# Refining a helical minibinder against a Bacillaceae recombinase

The target is a protein from Bacillaceae that contains a resolvase/invertase-type recombinase catalytic domain. The sequence used here may be just one domain of the full protein.

Target sequence: MKIGYIREFVQGKWDSQPTEMMNCETVIEEKDDVQGQPLLEELLEKLQPGDVLVVRKLYSLANSTKHLIEICRNLQEKQADLLSIEDSVDTRGDSFFQHLEQIAVFRKEVVGERTKAGLSEAKAKNRAGGRPRKPDRNVQKAIDMYRSKKYSIADITIETGISKTTLYRYLQE

The binding site is mostly helical. It follows a long stretch from Asp94 to Asn126, where hydrophobic residues such as Phe97, Leu100 and Ala104 lie among charged ones, and takes in a neighboring helix bearing Cys72, Arg73 and Gln76, along with the loop and strand just beyond it.

The binder is a 73-residue miniprotein with two helices joined by a loop.

Starting sequence: SSEERIARLEKIRERFERIYQEEKEETEEILREVKDSEEYREFREEVEEDFEEFKRLYELFEAVYERLMRKAS

Co-folded model of the target and the binder:
């Protein structure tokens, strides 16, 4: 039912075993002596519906966000669950869905703003014709500083290196 | 109670699904606005890659949610 997994992060440096892992039927111990995690791959293949993979932390299991998502999808295909003890992550619990929703909100706020800024730069290059292929990031920073009304023209020029004449030319567009 | 838990989870799913659909539509609009030319290739690839990563997260959420709700029904 519950299967623990720990691994050696670097030579001689093993993951610790939380007390809660003593309730596992077995604990798989992955040595850092071959490329990848072959014991983990074998474990994932053998999982049965209702099994719970138990780790100390998400880092004990996966090397990246992409790797973690792949493992979680594999668990779902096997109808198994993940418990990460010190992270308080349990795919059987309500908080898992709340955590994923908050990551979605975060991604929308950060990535959406970057995408809109990049589109504005692409459109500026397309409209400009014989100008440099993308506007200087300092020009956009200067425009933002000016419109905030928190900075003098001198402050903007010093911070960004953009001349007063150049700034006013972009503001008139 | 079990009914209160199901209601909370349904609200979380509804909010995440709304975020996903909004981001999908915004991504499609951005890609329509950008010309299909070499000058925009890197920008288009970045936009597409960012959305594909988000789509994988959404698909995981839905897979876990659907499995949980089958057990509850």
């Amino acid at each position: 039912m519950k299967i623990g997994y720990i691994r050696e992060f670097v030579q001689g440096k093993w993951d610790s075993q939380p007390t809660e892992m003593m309730n596992c039927e077995t604990v798989i111990e992955e040595k850092d002596d071959v490329q990848g995690q072959p014991l983990l791959e074998e474990l994932l293949e053998k999982l049965q519906p209702g099994d719970v993979l138990v780790v100390r932390k998400l880092y004990s299991l996966a090397n990246s966000t992409k790797h973690l998502i792949e493992i979680c999808r594999n668990l779902q295909e096997k109808q198994a669950d993940l418990l990460s003890i010190e992270d308080s992550v349990d795919t059987r619990g309500d908080s898992f869905f709340q955590h994923l929703e908050q990551i979605a909100v975060f991604r929308k706020e950060v990535v959406g703003e970057r995408t809109k800024a990049g589109l504005s730069e692409a459109k500026a290059k397309n409209r400009a014709g014989g100008r440099p292929r993308k506007p200087d990031r300092n020009v956009q920073k200067a425009i933002d500083m000016y419109r905030s009304k928190k900075y003098s023209i001198a402050d903007i020029t010093i911070e960004t290196g953009i001349s007063k004449t150049t700034l006013y030319r972009y503001l008139q567009e | 109670s079990s009914e209160e838990r199901i209601a909370r989870l349904e609200k979380i799913r509804e909010r995440f699904e709304r975020i996903y659909q909004e981001e999908k539509e915004e991504t499609e609009e951005i890609l329509r606005e950008v010309k299909d030319s070499e000058e925009y290739r890197e920008f288009r690839e970045e936009v597409e890659e960012d959305f594909e990563e988000f789509k994988r997260l959404y698909e995981l959420f839905e897979a876990v949610y659907e499995r949980l709700m089958r057990k509850a029904s």

Each variant is made from the best design so far, called the parent, and is compared with it. All structures and binding outcomes here are computed predictions, and none comes from an experiment.

1. Changing Glu39 to Asp in the binder's loop, with Leu60 to Lys and Phe61 to Tyr in its second helix, is predicted to weaken binding. In the parent, Leu60 rests against target Cys72 and Arg73, Phe61 meets target Phe97 and Leu100, and Glu39 only grazes target Lys125. The variant cannot be placed reliably on the target. A charge and a hydroxyl may be unwelcome on this largely nonpolar patch, though their effects cannot be separated. The starting design remains the parent.

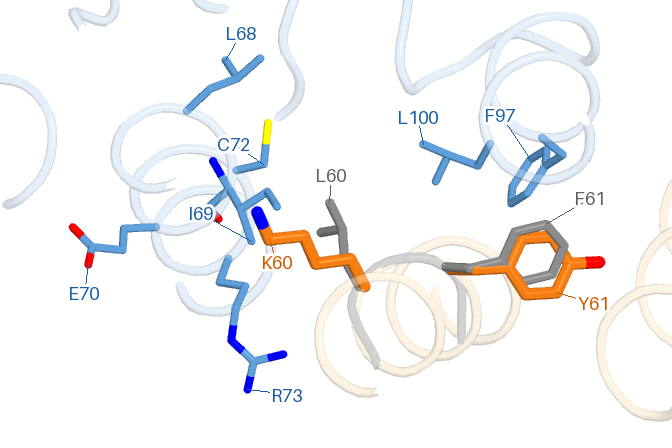
Leu60 to Lys and Phe61 to Tyr overlaid on the parent's pose, with old side chains in gray, new ones in orange, and target residues including Cys72, Arg73, Phe97 and Leu100 in blue. Dashes in these pictures mark polar contacts in a single prediction; the text follows the consensus of the predictions, so the two can differ.

2. Predicted affinity decreases with Arg67 to Asn and Lys71 to Ile, near the end of the binder's second helix. The parent's Arg67 hydrogen-bonds to target Gln76, lies against Gln79 and forms a salt bridge with Asp81, which binder Lys71 also brushes. No dependable pose emerges for the variant, but removing positive charge near an aspartate is a plausible cost, and asparagine lacks arginine's reach.

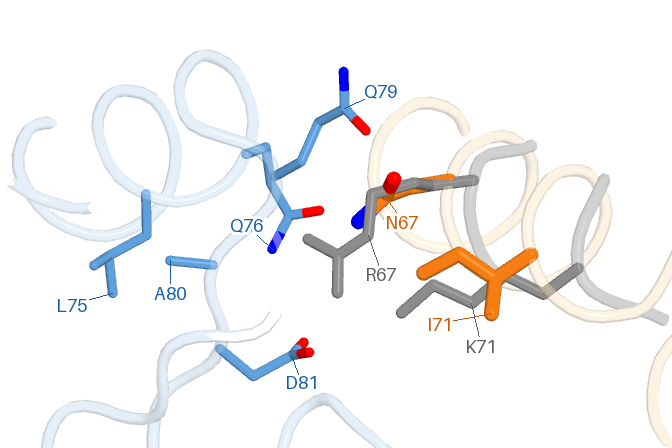
Arg67 to Asn and Lys71 to Ile on the parent's pose, beside target Gln76, Gln79, Ala80 and Asp81.

3. A variant carrying Leu60 to Arg and Phe61 to Leu is inferior by the score. Its position on the target is uncertain, so only the old contacts offer a clue. Arginine would bring a positive charge close to target Arg73, while leucine would offer less surface than an aromatic ring to target Phe97 and Leu100. Either could contribute, and neither is kept.

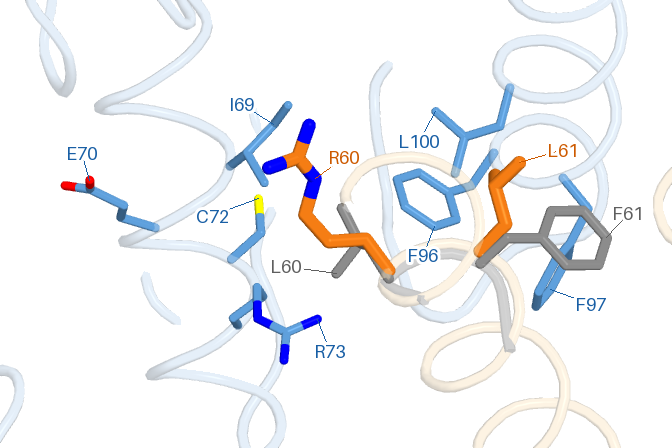
Leu60 to Arg and Phe61 to Leu on the parent's pose, with target Cys72, Arg73, Phe97 and Leu100.

4. Arg8 to Ser in the first helix and Ala63 to Ser in the second leave predicted affinity about the same. Position 8 gives up a salt bridge to target Asp94, and position 63 skims target Gln76 with either side chain. Elsewhere, binder Leu57 and Leu60 gain packing while Arg5 and Glu23 lose some contact. The Arg8 bridge seems dispensable, or else its loss is offset. The parent is unchanged.

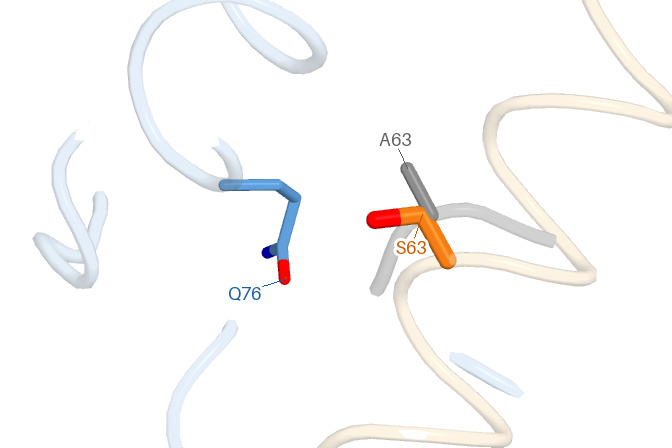
Ala63 to Ser next to target Gln76.

5. Together, Glu23 to Val in the first helix and Glu42 to Asp and Val64 to Ala in the second are expected to enhance affinity greatly. Position 23 loses its salt bridge to target Arg107 but still leans on Lys108. Asp42 pairs with target Arg169, where the glutamate had no lasting partner. Ala64 stays against target Gln76 and Phe97 while losing valine's contact with Phe96. A smaller residue here may let the helix settle more comfortably, and binder Leu57 does now reach target Ile69, but no single change can take the credit. This variant becomes the parent.

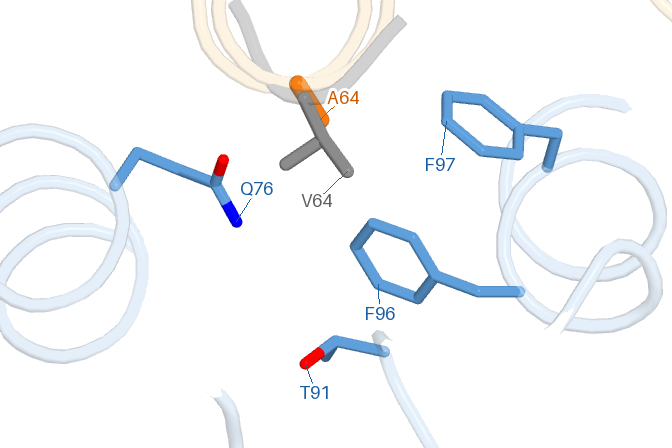
Val64 to Ala among target Gln76, Thr91, Phe96 and Phe97.

6. With Phe16 to Arg in the first helix and Arg67 to Leu in the second, predicted binding is much weaker. Phe16 in the parent covers target Leu100, Glu101 and Ala104. Arg67 hydrogen-bonds to target Gln76 and the backbone of Gln79 and Ala80, besides pairing with Asp81. The variant has no trustworthy pose. Both changes look mismatched, since one puts a charge on a mostly hydrophobic surface and the other puts a hydrocarbon into a polar network. Both are dropped.

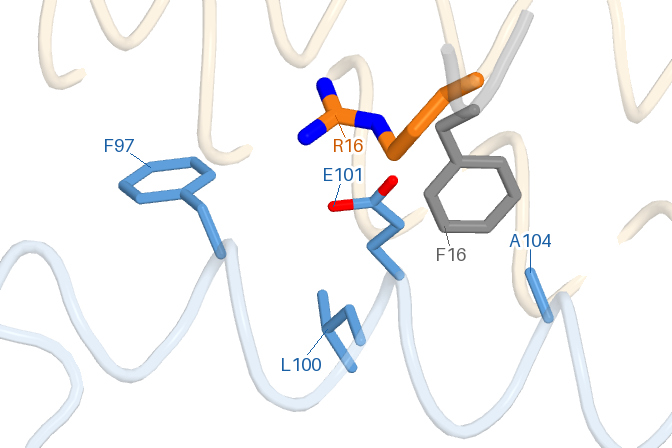
Phe16 to Arg on the parent's pose, facing target Phe97, Leu100, Glu101 and Ala104.

7. Arg56 to Pro and Arg67 to Phe, both in the second helix, are expected to reduce affinity sharply. Binder Arg56 sits near the like charge of target Lys66, but any relief from removing it is not apparent, and the binding geometry becomes uncertain. Proline tends to disrupt helices, and phenylalanine cannot supply the hydrogen bonds or salt bridge of Arg67. Either could explain the loss, and the parent stays.

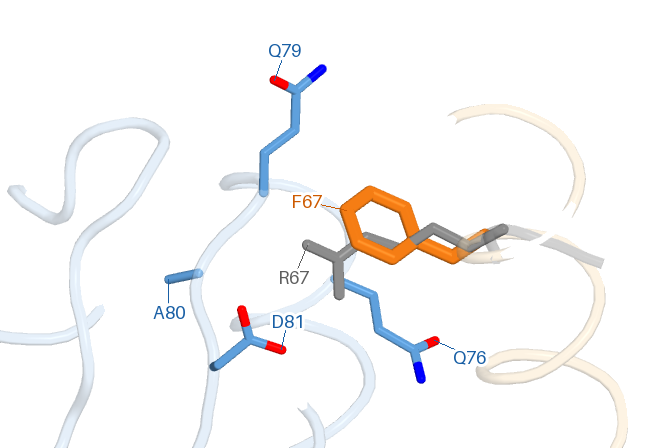
Arg67 to Phe beside target Gln76, Gln79, Ala80 and Asp81.

8. Changing Glu33 to Gln in the first helix and Tyr40 to Phe in the loop makes little difference to predicted binding. Gln33 settles against target Leu119, where the glutamate had only glancing contact with Leu119 and Lys123. The ring at position 40 shifts from target Ala122 to Glu121. This end of the interface appears to tolerate conservative changes, though these are not carried forward.

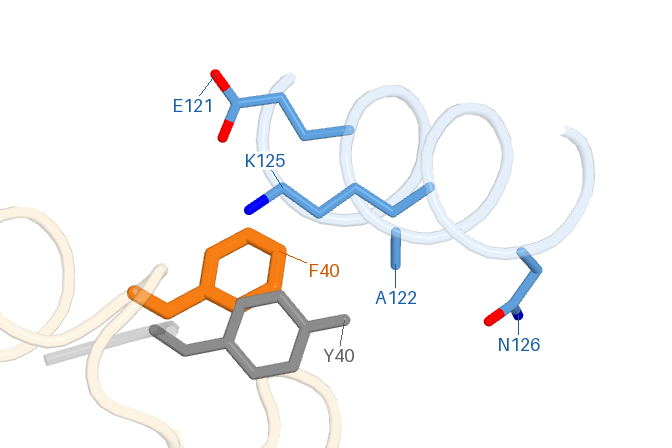
Tyr40 to Phe near target Glu121, Ala122, Lys125 and Asn126.

9. The pairing of Glu39 to Asp and Arg67 to Ile is far inferior by the score. Glu39 has no persistent target contact in the parent, whereas Arg67 holds its polar network around target Gln76 and Asp81. The variant yields no reliable complex, and losing the arginine is the likelier cause. Asparagine, leucine, phenylalanine and isoleucine at position 67 have all accompanied weaker predicted binding, although always alongside another change.

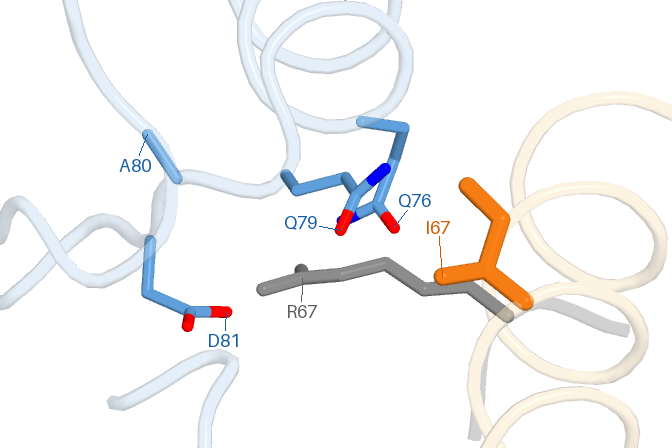
Arg67 to Ile on the parent's pose, with target Gln76, Gln79, Ala80 and Asp81.

10. Predicted affinity decreases steeply with Leu9 to Phe and Ile12 to Phe in the first helix, plus Glu46 to Asp in the second. Phe9 touches target Asp94 and Phe97 just as leucine does. Phe12 retains target Phe97 and Gln98 but loses Glu101, and position 46 makes no sustained contact in either form. These modest differences do not explain so large a drop. The rings may simply be too bulky around target Phe97. The variant is set aside.

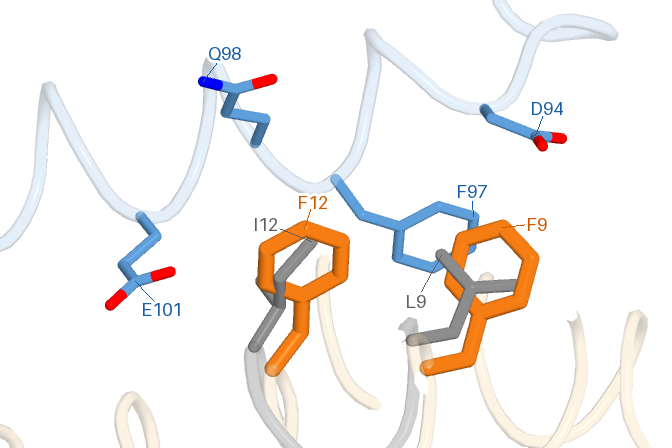
Leu9 to Phe and Ile12 to Phe around target Asp94, Phe97, Gln98 and Glu101.

11. Leu60 to Ile and Phe61 to Ile are predicted to weaken binding greatly. The parent's side chains fit against target Cys72 and Arg73, and Phe97 and Leu100, respectively, while the variant cannot be positioned with confidence. Both replacements are hydrophobic, which suggests that shape matters too. Isoleucine branches close to the backbone, so it fills space differently and suits a helix less well than leucine.

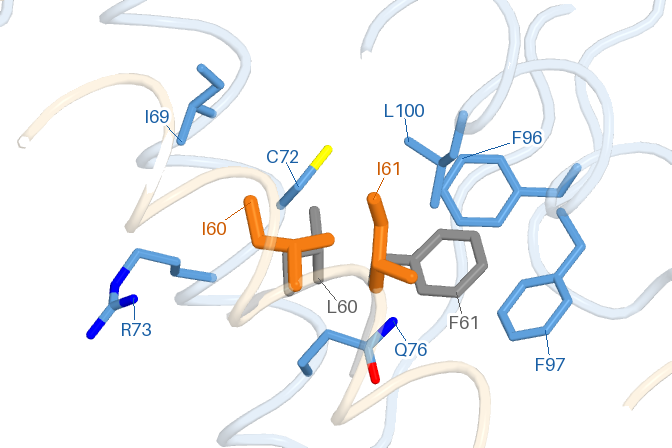
Leu60 to Ile and Phe61 to Ile amid target Ile69, Cys72, Arg73, Phe96, Phe97 and Leu100.

12. Predicted binding is far weaker after Tyr40 to His and Leu60 to Ala. Tyr40 lies on target Ala122 in the parent, and Leu60 on target Cys72 and Arg73. The variant's contacts are too uncertain to read. Alanine probably leaves a gap where leucine sat, in keeping with the poor showing of the other variants at position 60, but the more polar histidine may share the blame. The parent again stays.

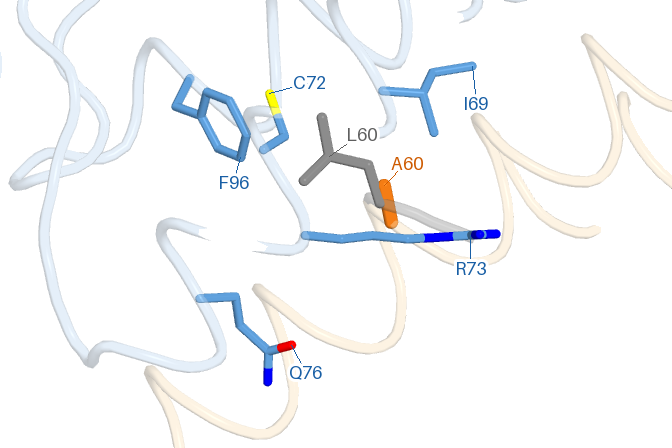
Leu60 to Ala near target Ile69, Cys72, Arg73, Gln76 and Phe96.

13. With Phe54 to Ala and Glu59 to Asp in the second helix, predicted affinity increases. Phe54 presses on target Ala104 and Arg107, whereas alanine hardly reaches Arg107, and position 59 loses a faint contact with target Arg73. The gains come elsewhere: binder Ile19 meets target Val105, binder Asp50 meets target Val111, and binder Glu33 forms a salt bridge with target Lys123. Removing the ring may let the helices seat better, although that change is not tested alone. Both changes pass into the new parent.

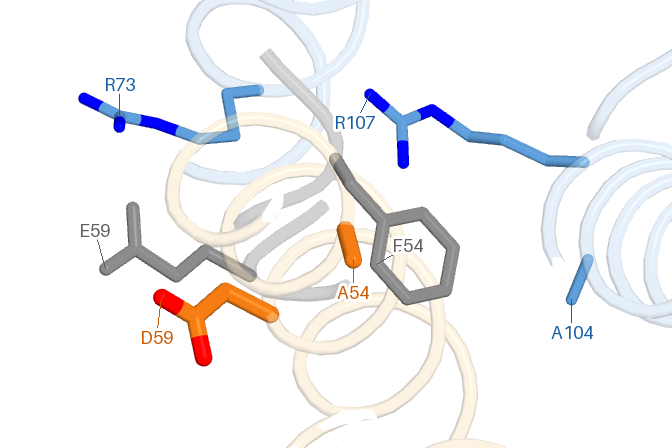
Phe54 to Ala and Glu59 to Asp, with target Arg73, Ala104 and Arg107.

14. Arg56 to Met and Leu68 to Lys, both in the second helix, are predicted to strengthen binding. Methionine removes the positive charge near target Lys66 and lies along Lys66, Ile69 and Glu70. Lys68 preserves leucine's contact with target Phe97, while adding a salt bridge to Asp94 and a hydrogen bond to the backbone of Arg92. Binder Arg8 loses its own bridge to that aspartate. Both changes make chemical sense, as one trades likely repulsion for packing and the other combines a nonpolar stem with a charged tip. Their shares are unknown, and the variant becomes the parent.

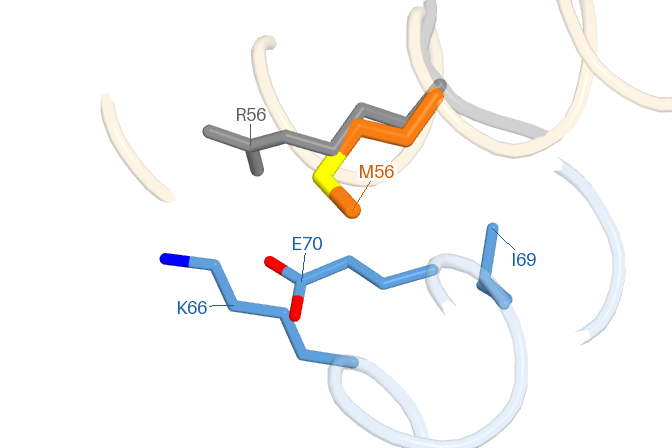
Arg56 to Met beside target Lys66, Ile69 and Glu70.

15. Changing Ala63 to Arg and Lys68 to Glu is expected to reduce affinity. Arg63 makes fuller contact with target Gln76 than alanine does, but it approaches target Arg73. Glu68 still touches target Phe97, yet it loses the bond to Arg92 and faces Asp94 with a like charge. Binder Arg67 also loses its hydrogen bond to target Gln76 as nearby contacts rearrange. Repulsion at either changed position is a reasonable explanation, and neither change is kept.

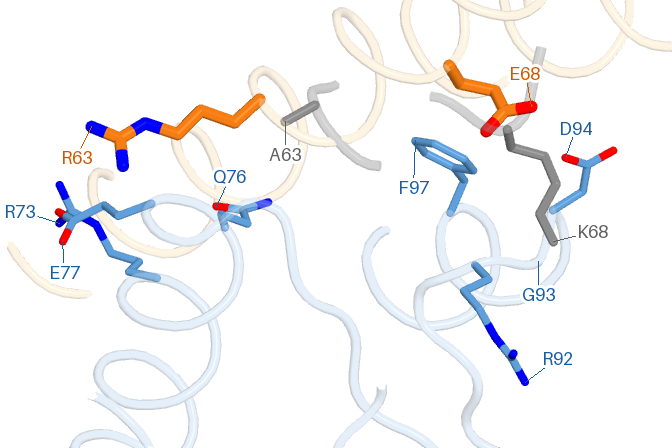
Ala63 to Arg and Lys68 to Glu, with target Arg73, Gln76, Arg92, Asp94 and Phe97.

16. A variant with Glu33 to Gln and Phe61 to Tyr is inferior by the score. Gln33 makes a hydrogen bond to target Lys123 in place of the parent's salt bridge. Tyr61 keeps the contacts with target Phe97 and Leu100, but brings a hydroxyl into nonpolar surroundings. Gln33 was tolerated in variant 8, which might point to the tyrosine. However, that earlier parent had no salt bridge at position 33 to lose, so either change could matter here.

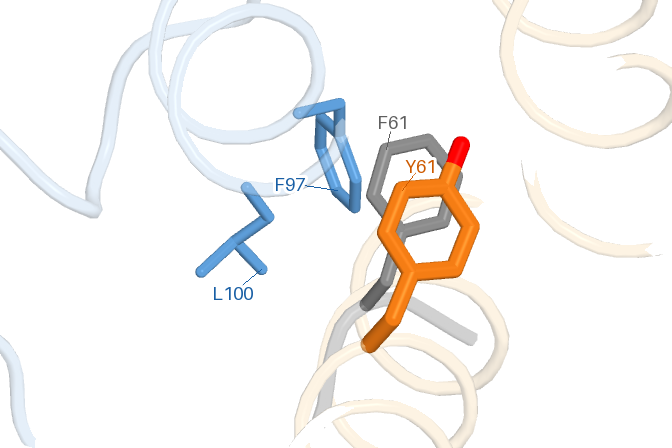
Phe61 to Tyr against target Phe97 and Leu100.

The best design overall is variant 14, which has a confidently modelled interface and much stronger predicted binding than the start. It carries Glu23 to Val, Glu42 to Asp, Phe54 to Ala, Arg56 to Met, Glu59 to Asp, Val64 to Ala and Leu68 to Lys.

Final sequence: SSEERIARLEKIRERFERIYQEVKEETEEILREVKDSEEYRDFREEVEEDFEEAKMLYDLFEAAYERKMRKAS

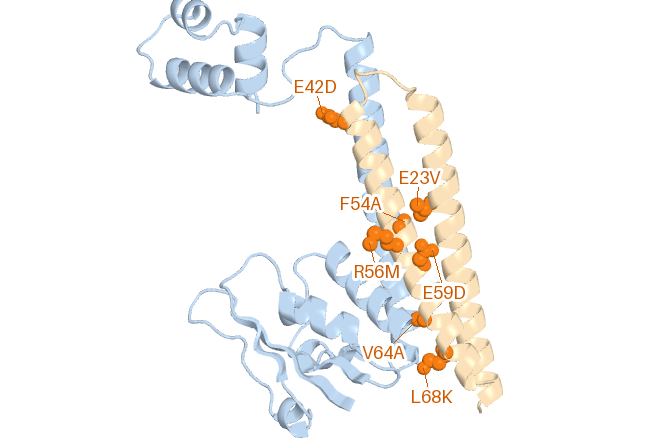
The whole final complex, with the target in pale blue, the binder in pale orange and the side chains that differ from the start as orange spheres.

For this target, the predictions favor a closely fitted hydrophobic center. Binder Leu9, Ile12, Phe16, Phe61 and Tyr65 cover the surface around target Phe97 and Leu100, while binder Met56, Leu57 and Leu60 extend the packing toward target Ile69 and Cys72. The preferred combination has aliphatic side chains at 9 and 12, phenylalanine at 16 and 61, leucine at 60 and an uncharged, flexible residue at 56. Alanine at 54 and 64 is also part of it, though each arrived with other changes.

Around that center, the predictions favor complementary charges: binder Arg67 for target Gln76, Asp81 and the loop between them, binder Lys68 for target Asp94, and acidic binder residues at 22, 26, 33, 50 and 53 for the basic stretch of target Arg107, Lys108, Arg114 and Lys123. They disfavor variants that replace Arg67, put charge into the hydrophobic center, reshape the Leu60 and Phe61 pair, add rings at 9 and 12, place proline in the second helix, or set like charges against target Arg73 and Asp94.